Side-chain substitutions in a minibinder against an ABM domain-containing protein

The target is an ABM domain-containing protein with this sequence: MSDIAPATLPEPPYYVVVFSALITKGCEDYDERAAHMLELAFEQPGFLGIDSALSGSGLGITVSYWRDDASIRAWRDQAEHAVTRAEGRERWYEKFVVHVARVERSYSYTRPARS

The starting binder is a helical miniprotein of 82 residues: SDEEFLERIYRRANRLMYKFIFKALDKLIKATDDPEILARLRQTKKELKEVKRSKGDKDALAYADLQTLFNKFVQIKQEIDQ

Co-folded model of the target and the binder:
């Protein structure tokens, strides 16, 4: 079994994109959309990792980590071109908010193994 | 129900994430000559197969495992790209 862990990141500074969204119930292609967005992110040289979770209410929070702002803009530009034939991102979400921030400080904790 | 909705999303997301990671790992393994990096890629691939065998693609635990492996894979790719 692998050990579940959040993304491991370099020392700050780095960038974070926080995407909080309420997913439209019954949306048939949300998972395909999410997978495609992840594939595009992986291809960007500045992509550092991702932490994502969904609640039963349909509220999802995705945090992606990036080396620099230019990588975020490149990813977003590429994603916008990919959406033009898919009729826009509003079909997947009832509402969403995006935060782009620079991380100045971080710290981590791992519980010691018990014996 | 909300539980059925969430379970359906995870099932499909797990299937797509597994497929993506597996394909991307195979591509990098074929392209990489550094023995230390190659060993890490092969270990990651072995761990990926173990998640599928033990948990399948059906719940949030499998998703968390796959995301963890994806982030490990991203770290290896960052080292290659440097």
């Amino acid at each position: 079994m692998s050990d579940i862990a959040p993304a491991t990141l370099p020392e700050p500074p780095y960038y974070v994109v926080v995407f909080s969204a309420l997913i439209t119930k019954g949306c048939e292609d949300y998972d395909e959309r999410a997978a495609h967005m992840l594939e595009l992110a992986f291809e960007q040289p500045g992509f550092l990792g991702i932490d994502s979770a969904l609640s039963g209410s349909g509220l999802g929070i995705t945090v992606s980590y990036w080396r620099d702002d230019a990588s975020i803009r490149a990813w977003r530009d590429q994603a916008e071109h990919a959406v033009t034939r898919a009729e826009g991102r509003e079909r997947w979400y009832e509402k969403f908010v995006v935060h782009v921030a620079r991380v100045e400080r971080s710290y981590s904790y791992t519980r010691p193994a018990r014996s | 129900s909300d539980e059925e909705f969430l379970e359906r999303i995870y099932r499909r997301a797990n299937r797509l994430m597994y497929k993506f990671i597996f394909k991307a790992l195979d591509k990098l393994i074929k392209a990489t000559d550094d023995p230390e990096i190659l060993a890490r890629l092969r270990q990651t691939k072995k761990e990926l197969k173990e998640v599928k065998r033990s948990k399948g693609d059906k719940d949030a635990l499998a998703y968390a495992d796959l995301q963890t492996l994806f982030n490990k894979f991203v770290q290896i790719k960052q080292e290659i790209d440097q």

The site spans a helical stretch of the target from Tyr30 to Glu43, a strand from Leu48 to Ser55, their neighboring loops and the N-terminal segment. It offers acidic side chains such as Asp31 and Glu32 alongside nonpolar ones such as Ile4, Leu38, Phe42 and Leu54. The binder meets it mainly through helices 1 and 3.

All structures and binding outcomes here are computed predictions, with none measured in an experiment. Each mutant carries one substitution in the binder and is compared with the baseline, meaning the best design up to that point.

1. Tyrosine goes in place of Arg12, a helix 1 residue that lies against target Asp31 and forms salt bridges with both Asp31 and Glu32. Once tyrosine is in the sequence, predicted affinity is far lower, and the starting design remains the baseline. The mutant cannot be placed reliably on the target, so its contacts are unknown. A rigid, neutral ring is probably a poor substitute for a flexible, positive side chain beside two carboxylates.

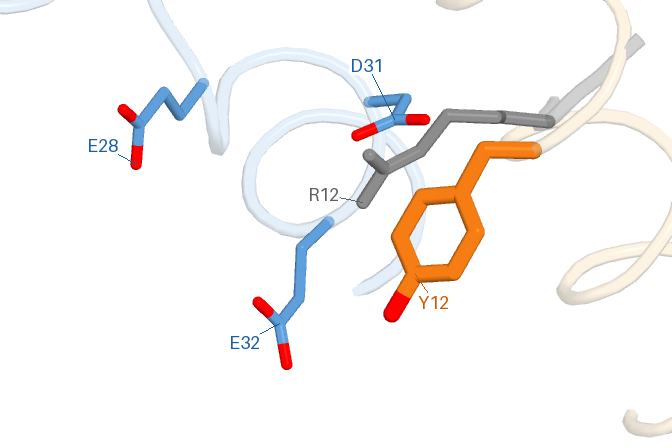
Tyrosine (orange) in place of binder Arg12 (gray), with target Glu28, Asp31 and Glu32 in blue. Only one of the repeated predictions is pictured each time, with dashes for its possible hydrogen bonds; the text counts only contacts that most of the models share.

2. Phenylalanine goes in place of Ala13 in helix 1, where the small methyl group only grazes target Asp31. In the model, this renders the binder stickier toward the target, and the mutant becomes the baseline. The ring rests on target Asp31, Ala34 and Ala35, likely filling space left open by the short alanine side chains. Other contacts shift too, including a new salt bridge from binder Arg8 to target Glu28.

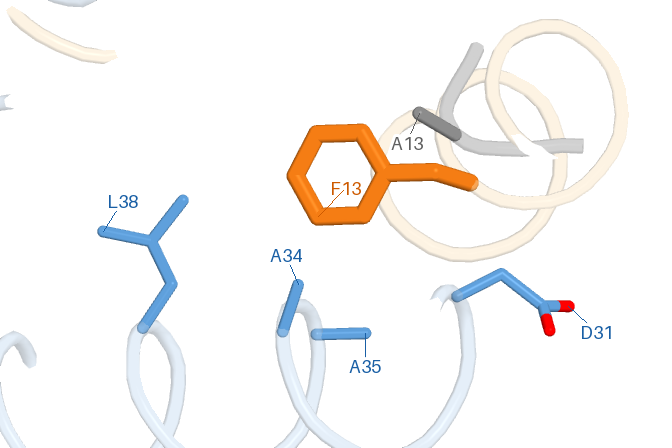
Phenylalanine in place of binder Ala13, with target Asp31, Ala34, Ala35 and Leu38.

3. Leucine goes in place of Asp65, a helix 3 residue that sits against target Ile4. The predicted affinity conferred by leucine exceeds that of the baseline, and the substitution is carried forward with Phe13. Leucine touches the same isoleucine, and a hydrocarbon plausibly suits that partner better than a carboxylate, which is costly to withdraw from water. Elsewhere, binder Tyr63 gains a hydrogen bond to target Ser52 and binder Leu6 meets target Leu54 and Ser55, while binder Phe5 leaves target residues 26 to 28.

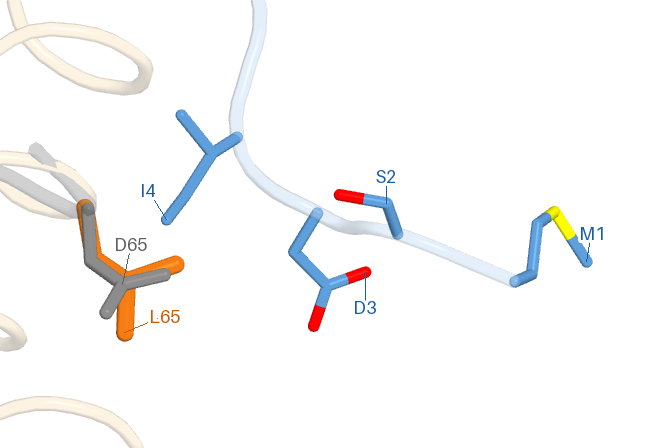
Leucine in place of binder Asp65, with target Met1, Ser2, Asp3 and Ile4.

4. Phenylalanine goes in place of Tyr63 in helix 3, which both touches and hydrogen-bonds to target Ser52. With phenylalanine in the sequence, computed affinity is essentially unchanged, so the baseline keeps tyrosine. The ring still meets the serine without the hydrogen bond, suggesting that the hydroxyl adds little.

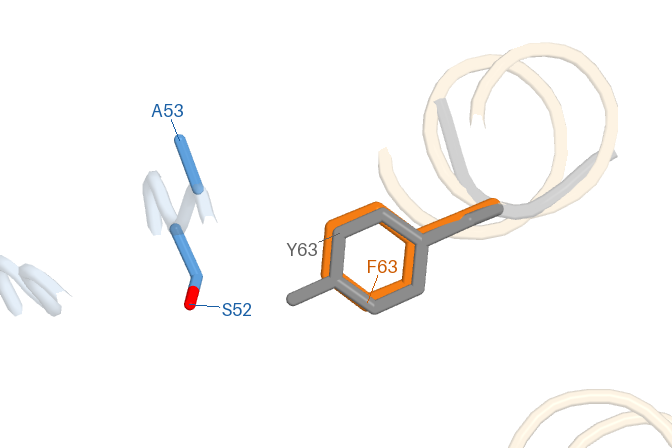
Phenylalanine in place of binder Tyr63, with target Ser52 and Ala53.

5. Asparagine goes in place of Ala64, another helix 3 neighbor of target Ile4. As modelled, this leaves the binder about as sticky as before, and alanine stays. Asparagine keeps the same contact and finds no hydrogen-bonding partner on the target, which may be why its amide brings no benefit.

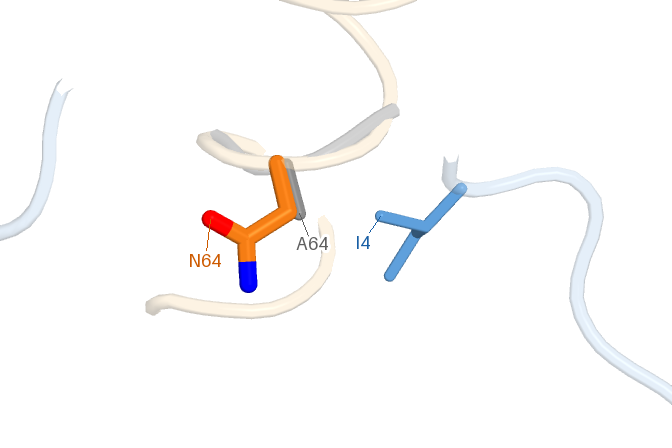
Asparagine in place of binder Ala64, with target Ile4.

6. Glutamate goes in place of Asp81, which just brushes target Pro45 from the end of helix 3. The affinity expected with glutamate roughly equals that of the baseline, which stands. The longer side chain has the same charge and still scarcely reaches the proline, so the position appears peripheral.

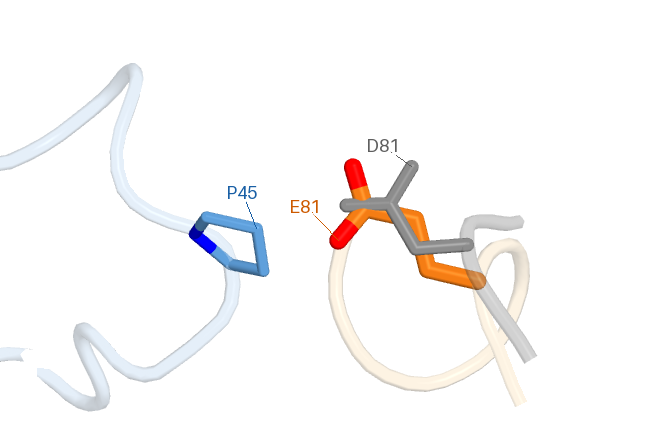
Glutamate in place of binder Asp81, with target Pro45.

7. Methionine goes in place of Gln78, a helix 3 residue that hydrogen-bonds to the backbone of target Phe47 and leans on target Leu48. Once methionine is present, predicted affinity stays about level, and glutamine is retained. The leucine contact survives while the hydrogen bond disappears. Either that bond is worth little or nonpolar packing makes up for it.

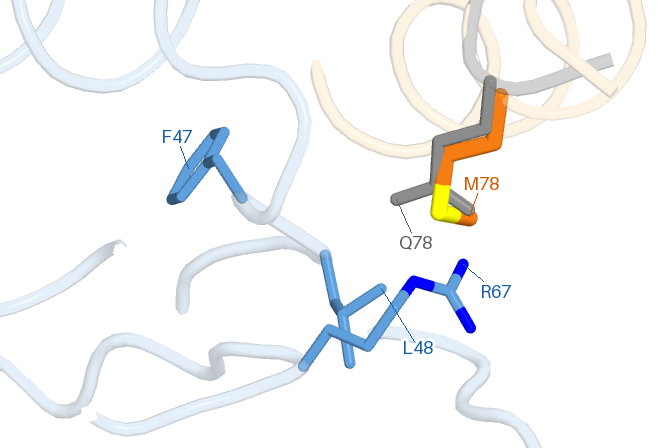
Methionine in place of binder Gln78, with target Phe47, Leu48 and Arg67.

8. Methionine goes in place of Leu6 in helix 1, which lies along target Leu54 and Ser55. In the prediction, this makes the binder neither noticeably more nor less sticky, so leucine stays. Methionine holds both contacts and extends to target Gly56. The two similarly sized nonpolar side chains seem to do the same job.

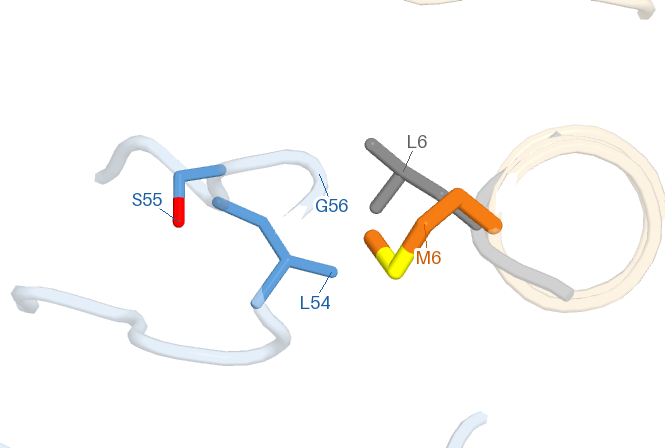
Methionine in place of binder Leu6, with target Leu54, Ser55 and Gly56.

9. Asparagine goes in place of Asp2, which forms a salt bridge with target Lys25 at the start of helix 1. The computed affinity with asparagine is on a par with the baseline, and the substitution is set aside. The amide hydrogen-bonds to that lysine and to the backbone of target Gly56, against which it also rests. These neutral interactions may offset the lost ion pair.

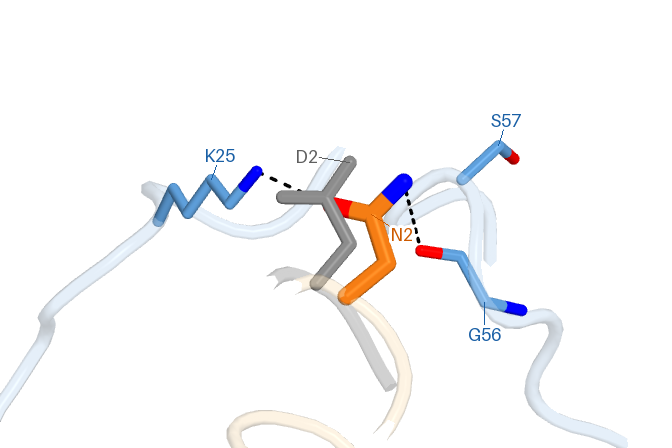
Asparagine in place of binder Asp2, with target Lys25, Gly56 and Ser57.

10. Aspartate goes in place of Phe5, a helix 1 ring that lies against target Ile23 and Lys25. With aspartate in the sequence, modelled affinity hardly moves, and the baseline keeps phenylalanine. Aspartate gives up both contacts and only skims target Gly26. The ring's packing apparently contributes little, a reminder that a contact need not be an important one.

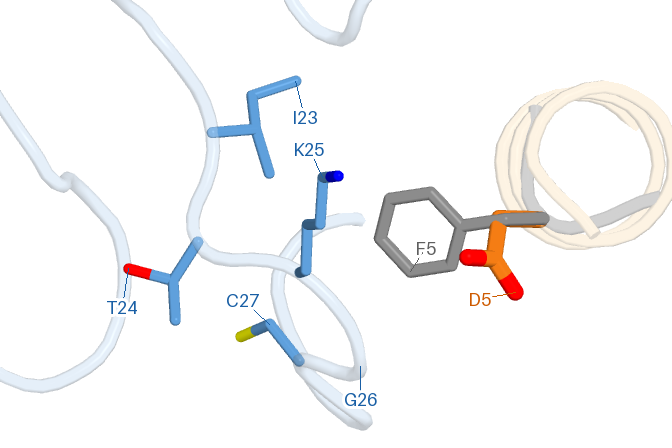
Aspartate in place of binder Phe5, with target Ile23, Lys25 and Gly26.

11. Serine goes in place of Asn71 in helix 3, which touches target Ala7 and Ile50 and hydrogen-bonds to the Ile50 backbone. In the model, serine renders the binder less sticky toward the target, so asparagine stays. Only the alanine contact remains, and serine is probably too short to reach the strand's backbone. Binder Gln67 also loses touch with target Ile50, as does binder Ala24 with target Phe42.

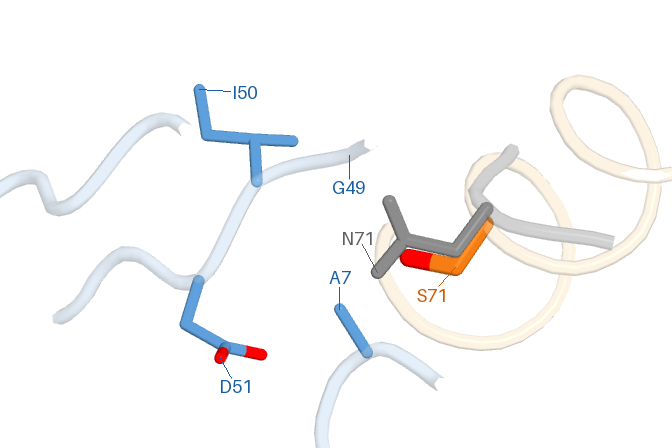
Serine in place of binder Asn71, with target Ala7, Gly49, Ile50 and Asp51.

12. Phenylalanine goes in place of Ile9, a helix 1 residue in contact with target Tyr30 and Leu54. The predicted affinity conferred by phenylalanine surpasses that of the baseline, and it joins Phe13 and Leu65 in the new baseline. The ring keeps both partners and adds target Asp31, likely covering this largely nonpolar patch more fully. Binder Phe5 also gains contacts with target Leu54, Gly56 and Gly58, while binder Gln67 parts from target Ile50.

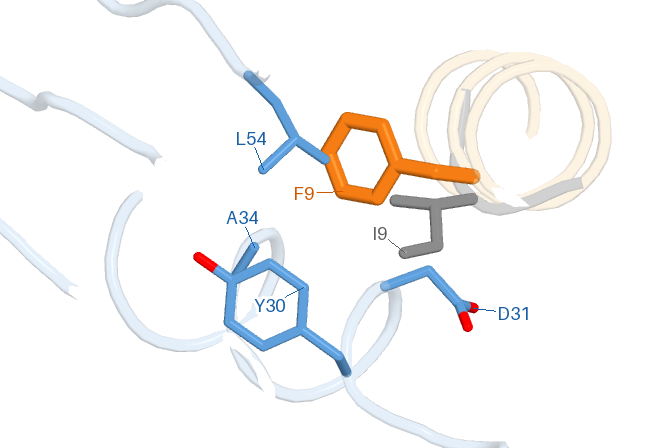
Phenylalanine in place of binder Ile9, with target Tyr30, Asp31, Ala34 and Leu54.

13. Isoleucine goes in place of Leu61 in helix 3, which makes only glancing contact with target Ile4. Once isoleucine is in, expected affinity is much the same, and leucine is kept. The contact remains marginal, so moving the side chain's branch point presumably changes little for the target.

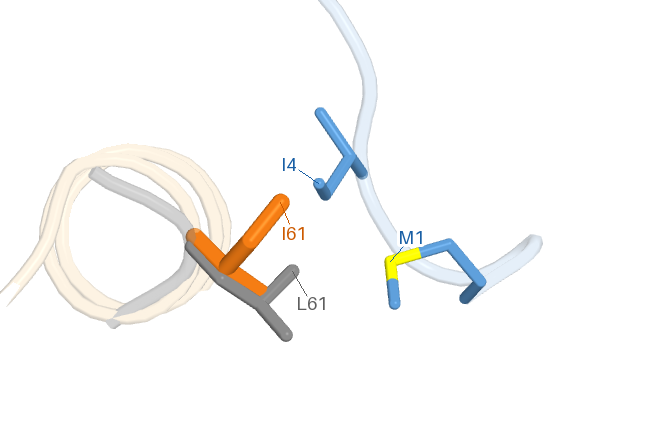
Isoleucine in place of binder Leu61, with target Met1 and Ile4.

14. Arginine goes in place of Phe5, which now reaches from helix 1 to target Ile23, Lys25, Leu54, Gly56 and Gly58. As computed, the binder is about as sticky as before, and the baseline holds. Arginine loses the ring's packing and brings a positive charge near target Lys25, whose salt bridge with binder Asp2 disappears. Binder Phe9 picks up target Ala34, but the contacts do not readily explain why the losses cost so little.

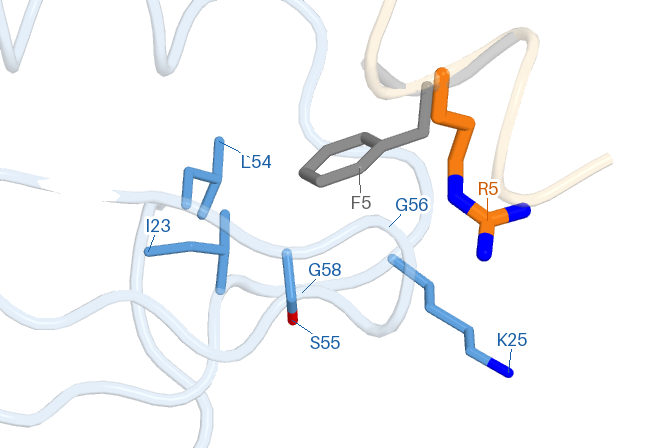
Arginine in place of binder Phe5, with target Ile23, Lys25, Leu54, Gly56 and Gly58.

15. Tryptophan goes in place of Phe5, which starts from the same five target contacts. The modelled affinity with tryptophan approximately matches the baseline, so phenylalanine stays. The larger ring keeps all but target Gly56. Binder Phe9 gains target Ala34, and binder Tyr63 loses a hydrogen bond to the backbone of target Ser52. With acidic, basic and aromatic residues faring alike, position 5 seems to have little influence.

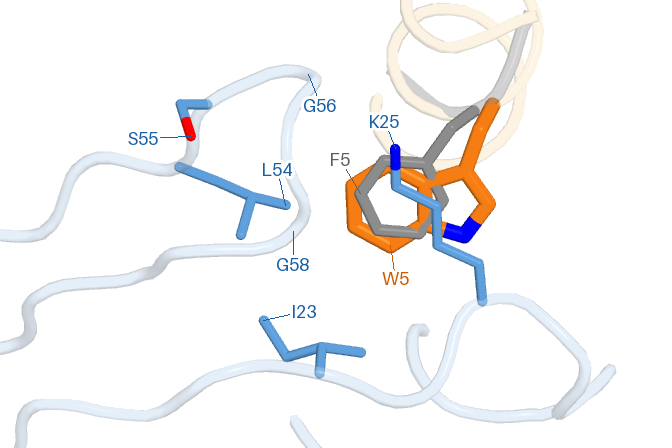
Tryptophan in place of binder Phe5, with target Ile23, Lys25, Leu54, Gly56 and Gly58.

16. Isoleucine goes in place of Val74, a helix 3 residue nestled against target Phe42, Phe47 and Leu48. With isoleucine in the sequence, predicted affinity is effectively unchanged, and valine remains. Isoleucine preserves these contacts and adds target Gly49. There appears to be room for an extra carbon, though valine may already cover the useful surface.

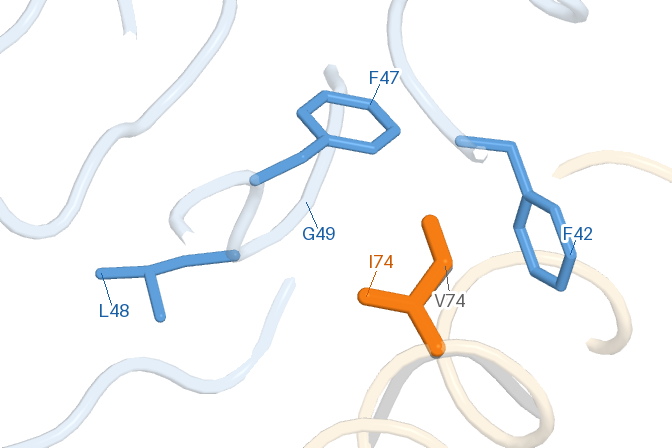
Isoleucine in place of binder Val74, with target Phe42, Phe47, Leu48 and Gly49.

17. Lysine goes in place of Arg12 in helix 1, which in this baseline rests on target Asp31 and forms a salt bridge with it. In the model, lysine makes no clear difference to stickiness, and arginine is retained. Lysine still touches the aspartate but forms no salt bridge. Set beside the earlier tyrosine mutant, this suggests that positive charge or a slender, flexible shape matters more than one particular ion pair.

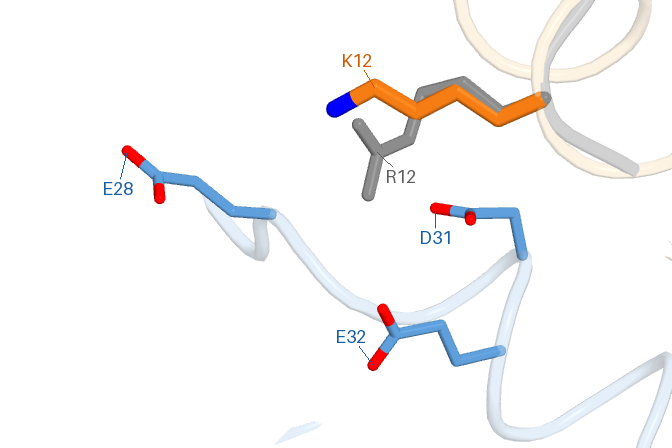
Lysine in place of binder Arg12, with target Glu28, Asp31 and Glu32.

18. Lysine goes in place of Arg8, a helix 1 residue that hydrogen-bonds to the backbone of target Glu28. The computed affinity conferred by lysine is about equal to that of the baseline, which stays as it is. Lysine instead forms a salt bridge with the same glutamate, apparently an even exchange of polar interactions.

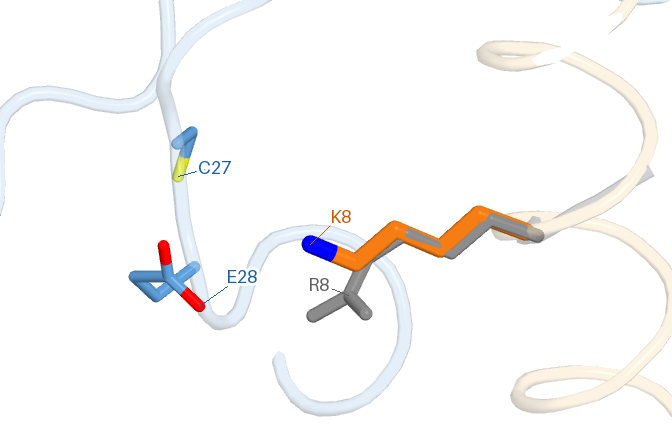
Lysine in place of binder Arg8, with target Cys27 and Glu28.

19. Isoleucine goes in place of Lys55 in helix 2, which has no consistent target partner in the baseline. Once isoleucine is in the sequence, predicted affinity is about the same, and lysine stays. Isoleucine reaches target Met1, but chain ends are often mobile, so this contact may offer little stabilization.

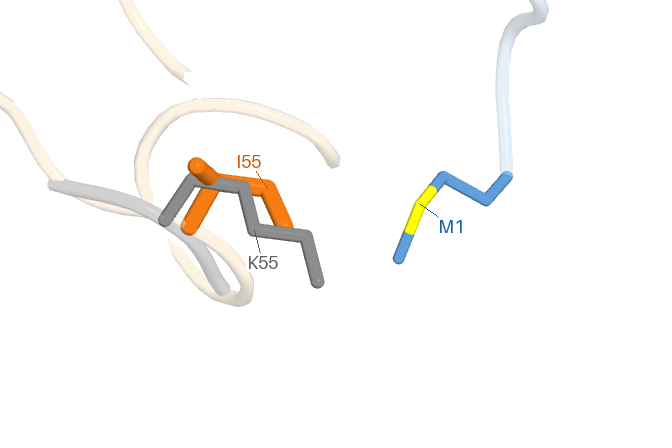
Isoleucine in place of binder Lys55, with target Met1.

The best design overall is mutant 12, with phenylalanine in place of Ile9, phenylalanine in place of Ala13 and leucine in place of Asp65. It is predicted to bind far better than the starting design, and its interface is modelled with confidence.

Its sequence is: SDEEFLERFYRRFNRLMYKFIFKALDKLIKATDDPEILARLRQTKKELKEVKRSKGDKDALAYALLQTLFNKFVQIKQEIDQ

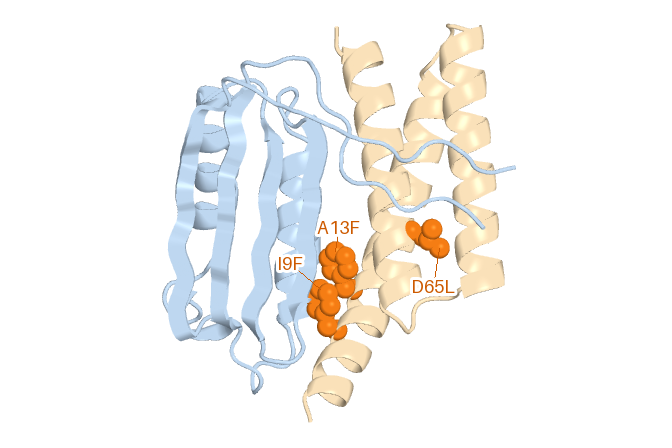
The final complex, with the target in pale blue, the binder in pale orange and binder Phe9, Phe13 and Leu65 as orange spheres.

On binder helix 1, the predictions favor phenylalanine at position 9, against target Tyr30, Asp31 and Leu54, and at position 13, over target Ala34 and Ala35. Between them, position 12 faces acidic residues and suits a flexible, positive side chain, either arginine or lysine. Adjacent positions can therefore call for very different chemistry.

On binder helix 3, they favor nonpolar leucine over aspartate at position 65, beside target Ile4, and asparagine at position 71, long enough to hydrogen-bond to the backbone of target Ile50. Valine or isoleucine serves at position 74, which joins binder Phe20, Phe70 and Phe73 around target Phe42. Those three rings, like the hydrogen bonds from binder Gln67, Thr68 and Lys77 to the target backbone, belong to the modelled interface, but no mutant tests their importance.

The substitutions to avoid, according to the predictions, are tyrosine at binder position 12 and a short side chain such as serine at 71. Position 5 accepts widely different residues, and the single alternatives at 2, 6, 8, 55, 61, 63, 64, 78 and 81 make little difference. Overall, the predictions favor fuller nonpolar packing on the target's helix and on its Ile4, with a positive residue kept beside the acidic patch and the hydrogen bond to the Ile50 backbone preserved.